Student: The target is the dirigent protein from Providencia sneebia: MKDPSSVIFMDLKAYSTKIVGDGEEMKICGLVNAKNSYGAYAGSRMFISHVTITGYRIETGFIAISSSNEEDKAILEMCNN

The starting design is an antibody Fv: VH: EVQLVESGGGLVQPGGSLRLSCAASGFTFTAFLMHWVRQAPGKGLEWVGLIRPANGKTIYDPKFQDRATISADNSKNTAYLQMNSLRAEDTAVYYCAREINNLLQYWGQGTLVTVSS VL: DIQMTQSPSSLSASVGDRVTITCRASRDISKELNWYQQKPGKAPKVLIYYALVRIEGVPSRFSGSGSGTDYTLTISSLQPEDFATYYCLQTEGYPWTFGQGTKVEIK

The predicted pose of the binder on its target:
């Protein structure tokens, strides 16, 4: 992501995956879109964020943003598992 | 900043025992899984096992299960690997690594164990 | 146990070359496979997650592909800093198992 200020997050969904200790491991999935070099949005890409939730605290473990059609499909598969 | 620091390596005689430590900081220790991975000099990576610190559950590669014990002290944010009945082929750098959702992203720098007579 | 057969065990290449490294699993691992780079004296660094997804900060010349039992790491244009040893790791089942490694050397 080269210009975070131009990014739009859409269709956010959160999924519970497993319980780790006194918290919950979750994945947050959605679409992200950023402007191209012409100032127009070029299309949405899948993203996934792996987090843990302990009480009211959220701790980010890992985030990935797709950069290709193949990565879109892979992230969608991880989100639907 | 996530940090993992292994310690406890050194020279040990065949048949001996050693306990390695993995001190963790920069994250909630009980919210993640901790793995041990080793690498003999000039050789590949080999998975040893894991612990879920929150409940103490462990899983081992069967080849180590009768002589390895992985444990954790949550008050010290530290995972341990105890190896017994050491042999020359146990000579390796031992790494700990933090897991979330099958990803080992953060690793320590490793501690060297040398088993030699 | 799931056996991971990684090939080649070593290769020599020049800067700018396209390099491919393969891992084959003894059974379907459903893309539960990560790729690591390791330089001498250093801990492994993850490059690819879930067979295809590049970790943030990893150069775009690295890509992963594959499904089922056959997986490939590709470096589209080898750079001087890419001379290292590469490992796949299957995470579909316990015990987790690494491929034997591929040492990429300068020609």
């Amino acid at each position: 992501m080269k210009d975070p200020s131009s990014v739009i997050f859409m269709d956010l969904k959160a999924y519970s995956t497993k319980i780790v200790g006194d918290g919950e491991e979750m994945k947050i999935c959605g679409l992200v879109n950023a402007k191209n070099s012409y100032g127009a949005y070029a299309g949405s890409r899948m993203f996934i964020s792996h987090v843990t939730i302990t009480g009211y605290r959220i701790e980010t473990g890992f985030i990935a943003i797709s950069s290709s059609n193949e990565e879109d499909k892979a992230i969608l598969e991880m989100c639907n598992n | 900043e996530v940090q993992l620091v292994e310690s406890g390596g050194g020279l040990v005689q065949p048949g001996g025992s050693l306990r390695l430590s993995c001190a963790a900081s920069g994250f909630t220790f009980t919210a993640f899984l901790m793995h041990w991975v080793r690498q003999a000099p000039g050789k590949g990576l080999e998975w040893v096992g894991l612990i879920r610190p929150a409940n103490g559950k462990t899983i081992y590669d069967p080849k180590f299960q009768d002589r390895a014990t992985i444990s954790a002290d949550n008050s010290k944010n530290t995972a341990y690997l105890q190896m017994n009945s050491l042999r020359a082929e146990d000579t390796a750098v031992y790494y700990c690594a933090r897991e979330i959702n099958n990803l080992l992203q953060y690793w320590g720098q490793g501690t060297l164990v040398t088993v030699s007579s | 146990d799931i056996q991971m057969t990684q090939s080649p065990s070593s290769l020599s290449a020049s800067v700018g070359d396209r390099v491919t490294i393969t891992c084959r699993a003894s059974r379907d691992i459903s893309k539960e496979l990560n790729w690591y780079q390791q330089k001498p004296g250093k801990a492994p660094k993850v490059l690819i997650y879930y067979a295809l997804v590049r970790i943030e900060g990893v150069p775009s010349r690295f890509s992963g592909s594959g499904s089922g039992t056959d997986y490939t790491l590709t470096i589209s244009s080898l750079q001087p800093e890419d001379f290292a040893t590469y490992y796949c790791l299957q995470t579909e089942g316990y015990p987790w198992t690494f491929g034997q490694g591929t040492k990429v050397e300068i020609k």

How does it sit?

Tutor: Every structure and outcome here is a computed prediction, untested by experiment. Numbering runs sequentially along each chain; antibody residues carry VH or VL, and the rest are the target's.

The heavy chain lies against the target's strands and adjoining loops. VH T28 hydrogen-bonds to E59, VH F32 rests on T52, and CDR-H3 reaches H50 and F62. The light chain's CDR-L2 meets a helix carrying E71, A74, I75, E77 and M78.

Student: What does VH A31→D + VL V53→P do?

Tutor: It underperforms badly in silico. VH A31 in CDR-H1 sits against target T52, and VL V53 in CDR-L2 against I75. The mutant has no reliable docking arrangement. An acid near target E59 or a proline constraining the loop could each be responsible.

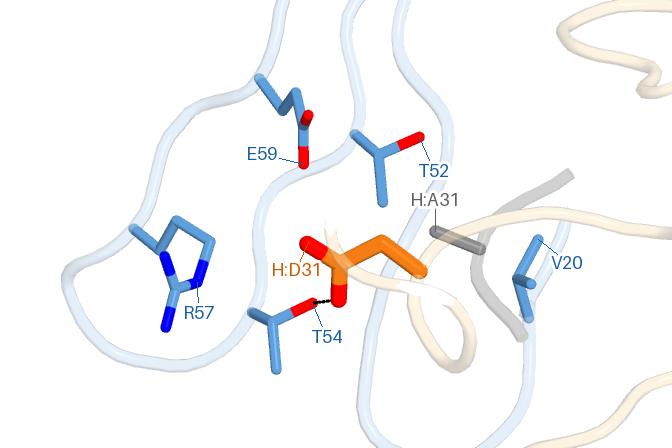
VH A31→D near target T52, T54 and E59, with the old side chain gray, the new one orange and target residues blue. These views use one predicted model apiece and draw its polar contacts as dashes; some don't hold up in repeat predictions, and the text doesn't count them.

Student: And VH F32→P?

Tutor: Predicted affinity decreases sharply. This CDR-H1 ring covers target T52, E59 and G61, and with proline the complex becomes uncertain. Proline probably cannot fill that space, and may also bend the loop.

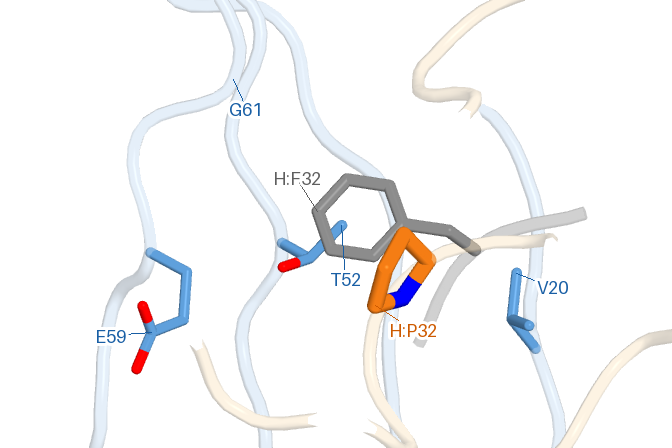
VH F32→P beside target T52, E59 and G61.

Student: How about VH L103→A + VL Y49→W?

Tutor: The calculation strongly disfavors it. VH L103 in CDR-H3 and the framework residue VL Y49 both lean on target F62, and the tyrosine also touches M78 and hydrogen-bonds to H50. No trustworthy complex emerges. Alanine shortens one side chain while tryptophan enlarges the other and lacks the hydroxyl, so either may spoil the fit.

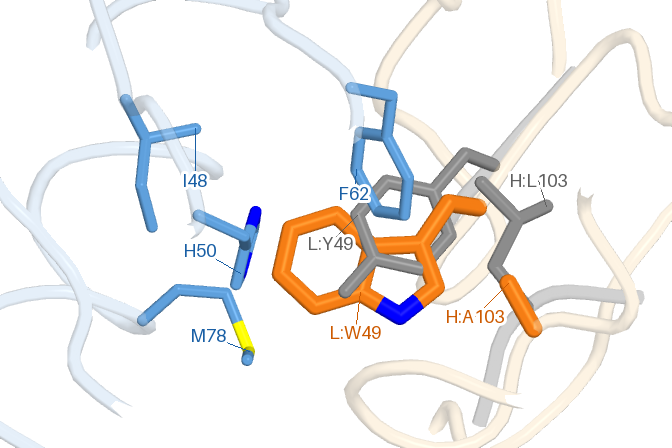
VL Y49→W and VH L103→A around target H50, F62 and M78.

Student: What happens with VH N101→P?

Tutor: It is predicted to impair binding. This CDR-H3 asparagine lies against target H50 and hydrogen-bonds to it. The mutant's placement is unresolved, plausibly because proline has neither a polar side chain nor a backbone NH.

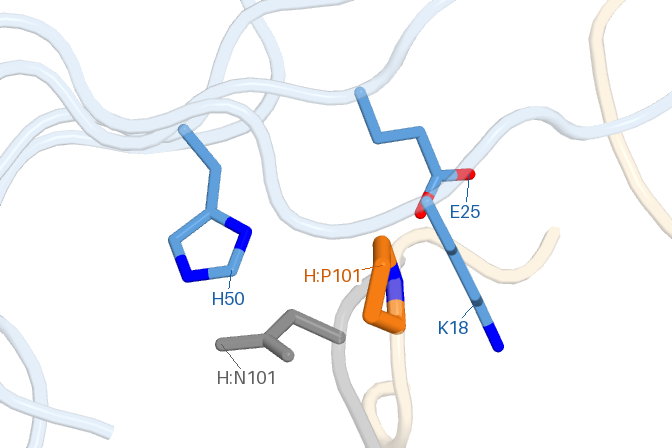
VH N101→P near target K18, E25 and H50.

Student: And next door, VH I100→P?

Tutor: It underperforms in silico. The isoleucine nestles among target E25, H50, V51 and G61, whereas the proline version finds no dependable position. Lost hydrophobic bulk and a stiffened loop are both reasonable explanations.

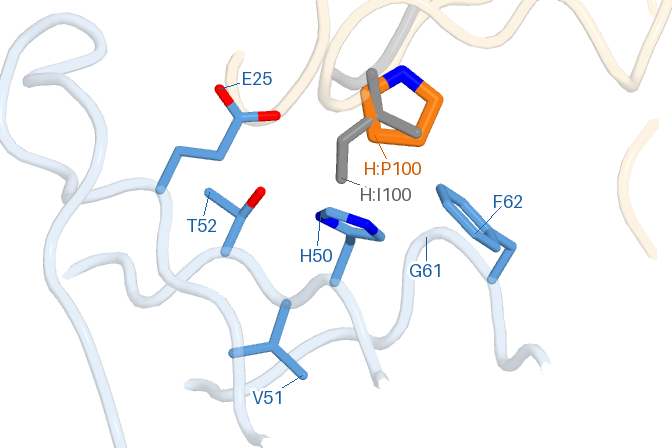
VH I100→P among target E25, H50, V51 and G61.

Student: What about VL Y49→N + VL Y50→M?

Tutor: Predicted affinity decreases. Besides the VL Y49 contacts, this puts at stake VL Y50, which covers target A74 and M78 and hydrogen-bonds to E77. The mutant cannot be placed with confidence. Removing both rings probably leaves too little surface against the target.

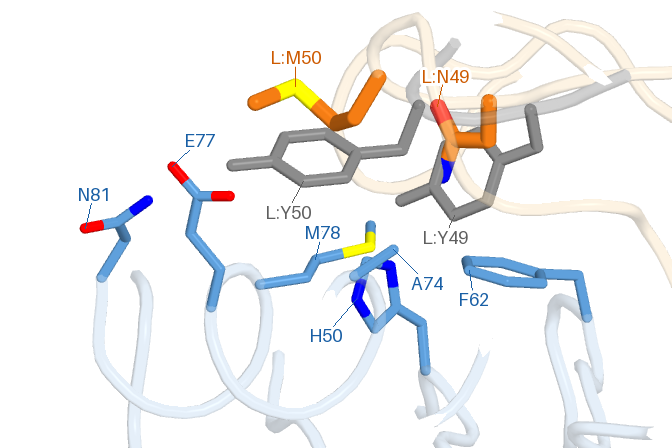
VL Y49→N and VL Y50→M facing target H50, F62, E77 and M78.

Student: How does VL Y49→K + VL L52→Q + VL I55→A fare?

Tutor: It is predicted to impair binding severely. VL Y49 and VL I55 originally touch target F62, and VL L52 touches A74. The new arrangement is uncertain, but charged, polar or tiny replacements seem poorly suited to these nonpolar partners.

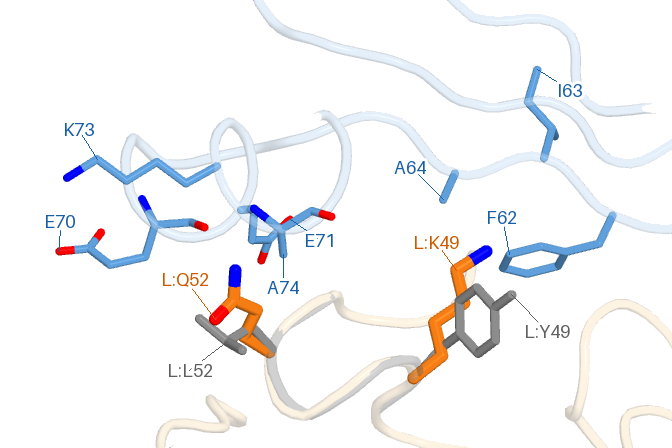
VL Y49→K and VL L52→Q near target F62 and A74, with the mutant superimposed on the earlier design's pose.

Student: And VH I100→H + VL R54→Y?

Tutor: This pair is heavily disfavored by the calculation, and yields no credible docking. Histidine puts a polar ring where isoleucine meets target V51. VL R54 hydrogen-bonds to S67 and forms a salt bridge with E71, which needs a charge that tyrosine lacks. Either could matter.

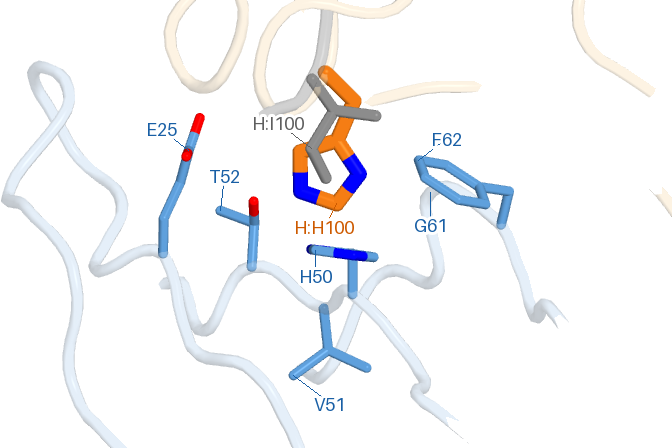
VH I100→H near target E25, H50 and V51.

Student: What comes of VH G26→N + VH L103→H?

Tutor: A large drop in predicted affinity, with no settled binding mode. VH G26 in CDR-H1 has no lasting target contact, though glycine may help shape the loop. VH L103 meets target F62, which may prefer leucine to a polar ring.

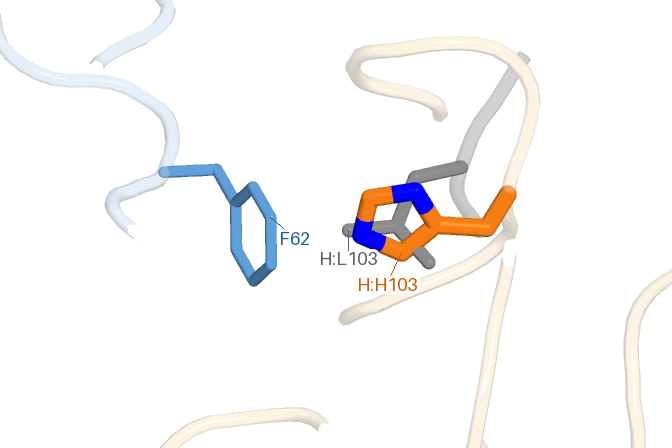
VH L103→H beside target F62, with the mutant overlaid on the earlier design's pose.

Student: And VL V53→E?

Tutor: It underperforms by a wide margin in silico. Valine touches target I75, and the glutamate version has no reliable placement. It likely pushes a negative charge into a hydrophobic patch, close to the acidic E71.

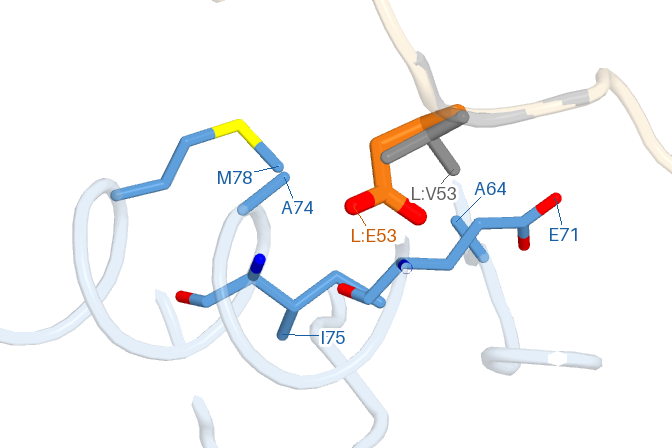
VL V53→E near target E71, I75 and M78, with the mutant overlaid on the earlier design's pose.

Student: What about VL Y50→V + VL V53→L?

Tutor: Predicted affinity increases, and this becomes the current lead. VL L53 reaches beyond target I75 to A64, E71 and M78. VL V50 keeps only M78, giving up A74 and the hydrogen bond to E77, and the salt bridge from VL K31 to E77 goes too. Elsewhere, VH R98 gains a hydrogen bond to the T60 backbone and VH I100 reaches F62. Leucine filling the hydrophobic patch is a plausible cause, though the mutations are not separated.

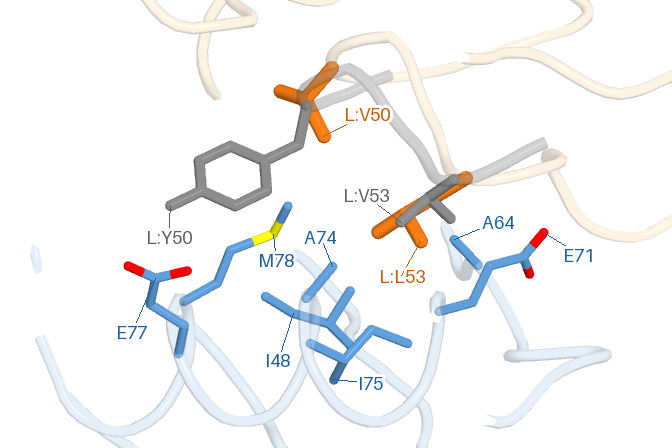
VL V53→L and VL Y50→V against target A64, I75, E77 and M78.

Student: On that background, what does VH R52→E do?

Tutor: It outperforms the current lead in silico and replaces it. In CDR-H2, the arginine touches target V20 and hydrogen-bonds to the I19 backbone. Glutamate keeps V20 and bonds to the G21 backbone instead. VH T30 gains a backbone hydrogen bond with D22, VH A31 meets D22, and VH L33 meets V20. The shorter side chain may let this target loop settle closer; no new salt bridge accounts for the gain.

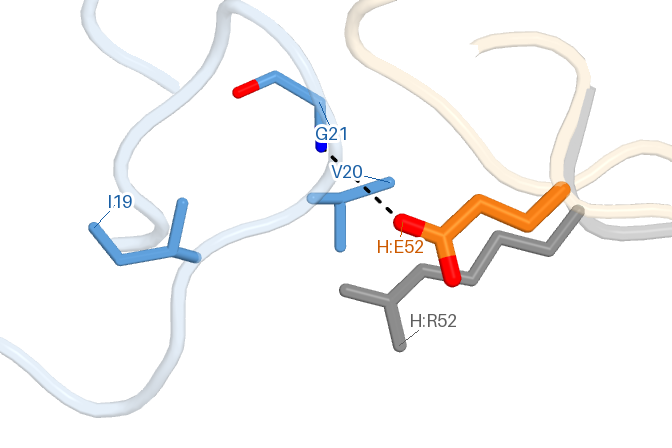
VH R52→E beside target I19, V20 and G21.

Student: And VH A31→K + VH Y106→L?

Tutor: The calculation disfavors it strongly. Where alanine just touches target D22, lysine forms a salt bridge with it, hydrogen-bonds to T54 and reaches G23 and T52. However, VH L106 in CDR-H3 loses the tyrosine's contact with T60. The bond from VH T30 to D22 also disappears, as do the contacts of VH T28 with T54 and VH F32 with E59. The lysine's gains may come at its neighbors' expense, or the missing tyrosine may dominate.

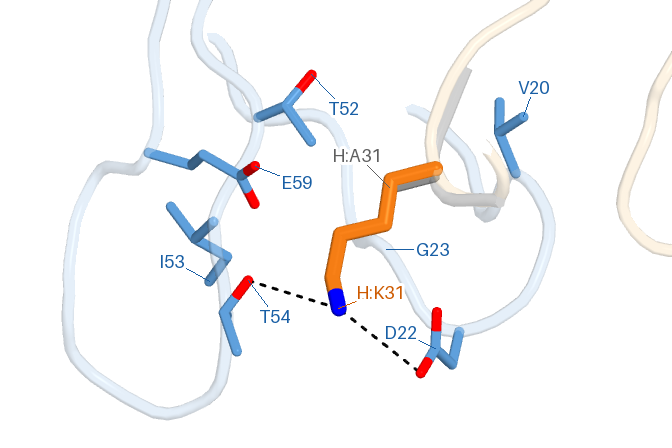
VH A31→K near target D22, G23, T52 and T54.

Student: How about VH L103→F + VL L53→F?

Tutor: It is predicted to impair binding. VL F53 keeps target A64, I75 and M78 and adds F62, E71 and A74, but VH F103 shifts from F62 to G61. VH T28 loses its hydrogen bonds to E59, and VH R98 trades its T60 bond for a salt bridge with E59. The extra bulk may displace the heavy chain.

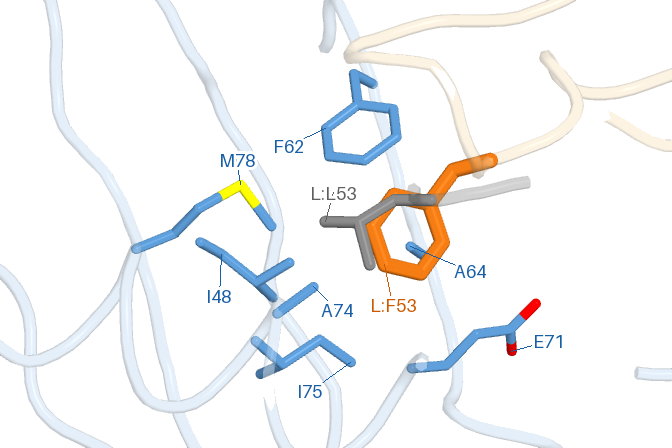
VL L53→F among target F62, A64, I75 and M78.

Student: What does VH T28→S + VL Y49→L + VL L52→D give?

Tutor: Predicted affinity falls steeply, and the docking becomes uncertain. In the current lead, VH T28 touches target T54 and bonds to E59, VL Y49 engages H50 and F62, and VL L52 grazes E71 and A74. Serine drops a methyl, leucine cannot hydrogen-bond to H50, and aspartate may repel E71. Their shares are unclear.

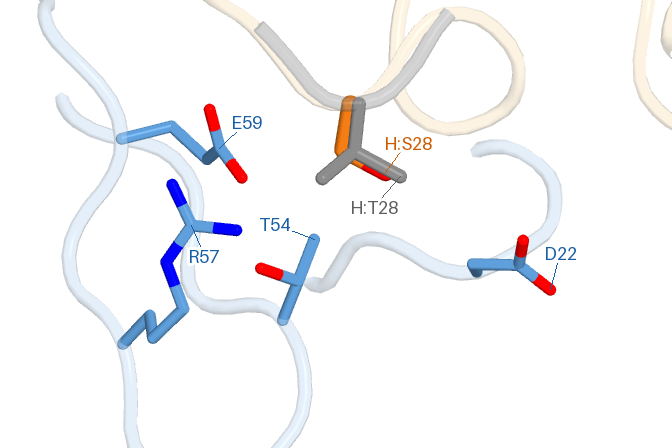
VH T28→S near target T54 and E59, with the mutant superimposed on the earlier design's pose.

Student: And VL Y49→L + VL I55→F?

Tutor: It greatly underperforms in silico. Both positions still touch target F62, but VL L49 loses H50 entirely. The backbone hydrogen bond between VL E56 and I63 also goes, along with the contact of VH Y106 with T60. Hydrophobic contact alone seems not to replace the tyrosine, though phenylalanine may also crowd the loop.

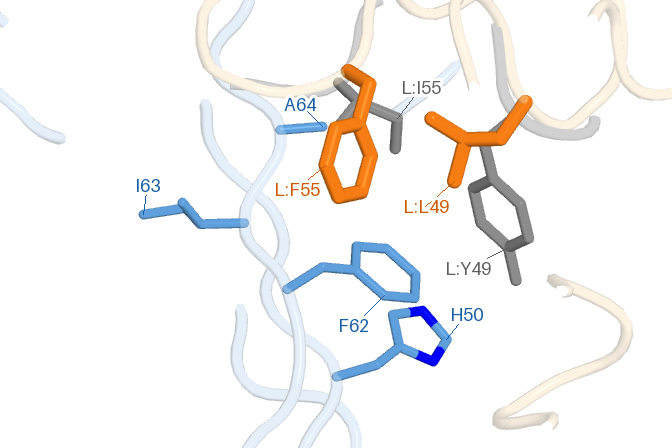
VL Y49→L and VL I55→F near target H50, F62 and I63.

Student: What about VH Q105→N + VL V50→Y + VL Y94→N?

Tutor: It is predicted to improve binding and becomes the current lead. The restored VL Y50 keeps target M78 and regains A74 and the hydrogen bond to E77, while the VL K31 salt bridge returns. VH N105, like the glutamine, only brushes G61 and F62, and VL position 94 in CDR-L3 has no persistent contact either way. VH N101 gains F62 and VL Y49 gains A64, while VH I100 loses H50 and T52 and VL L53 loses A64. The tyrosine is the likeliest contributor, but it is not isolated.

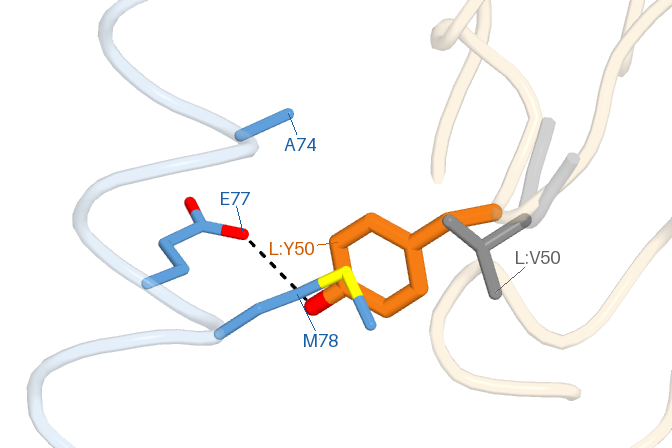
VL V50→Y against target A74, E77 and M78.

Student: Which design is best overall?

Tutor: That one, which far outperforms the start in silico and has a confidently modelled interface. Its net mutations are VH R52→E + VH Q105→N + VL V53→L + VL Y94→N.

Its sequence is: VH: EVQLVESGGGLVQPGGSLRLSCAASGFTFTAFLMHWVRQAPGKGLEWVGLIEPANGKTIYDPKFQDRATISADNSKNTAYLQMNSLRAEDTAVYYCAREINNLLNYWGQGTLVTVSS VL: DIQMTQSPSSLSASVGDRVTITCRASRDISKELNWYQQKPGKAPKVLIYYALLRIEGVPSRFSGSGSGTDYTLTISSLQPEDFATYYCLQTEGNPWTFGQGTKVEIK

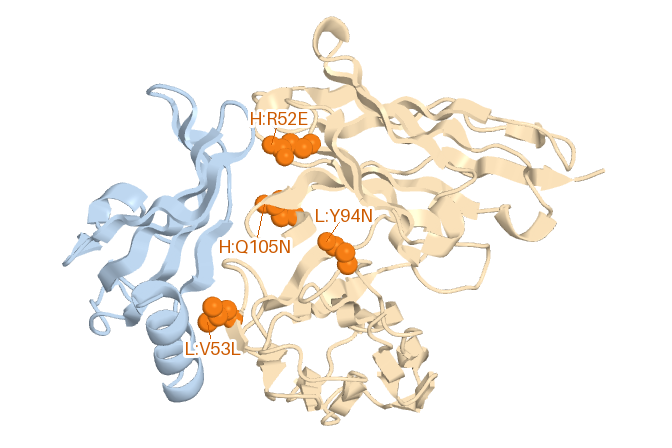
The whole final complex, with the target pale blue, the binder pale orange and side chains that differ from the start as orange spheres.

Student: So what does this target want from a binder?

Tutor: The predictions favor hydrophobic cover around target F62, from VH I100, VH L103, VL I55 and VL Y49, with VL Y49 and VH N101 also hydrogen-bonding to H50. Along the helix, they favor a medium aliphatic side chain, VL L53, against I75, and partners for the acids: VL Y50 and VL K31 for E77, VL R54 for E71. On the heavy-chain side, they favor the VH F32 ring on T52, the VH T28 hydrogen bonds to E59, and glutamate over arginine at VH 52, beside V20 and G21.

They argue against proline at VH 32, 100 and 101, and against an acid at VL 53. Every mutant replacing VL Y49, VH L103 or VH A31 is also disfavored, although each carries other mutations. Finally, extra bulk or a new salt bridge brings no predicted gain in the mutants where neighboring hydrogen bonds are lost.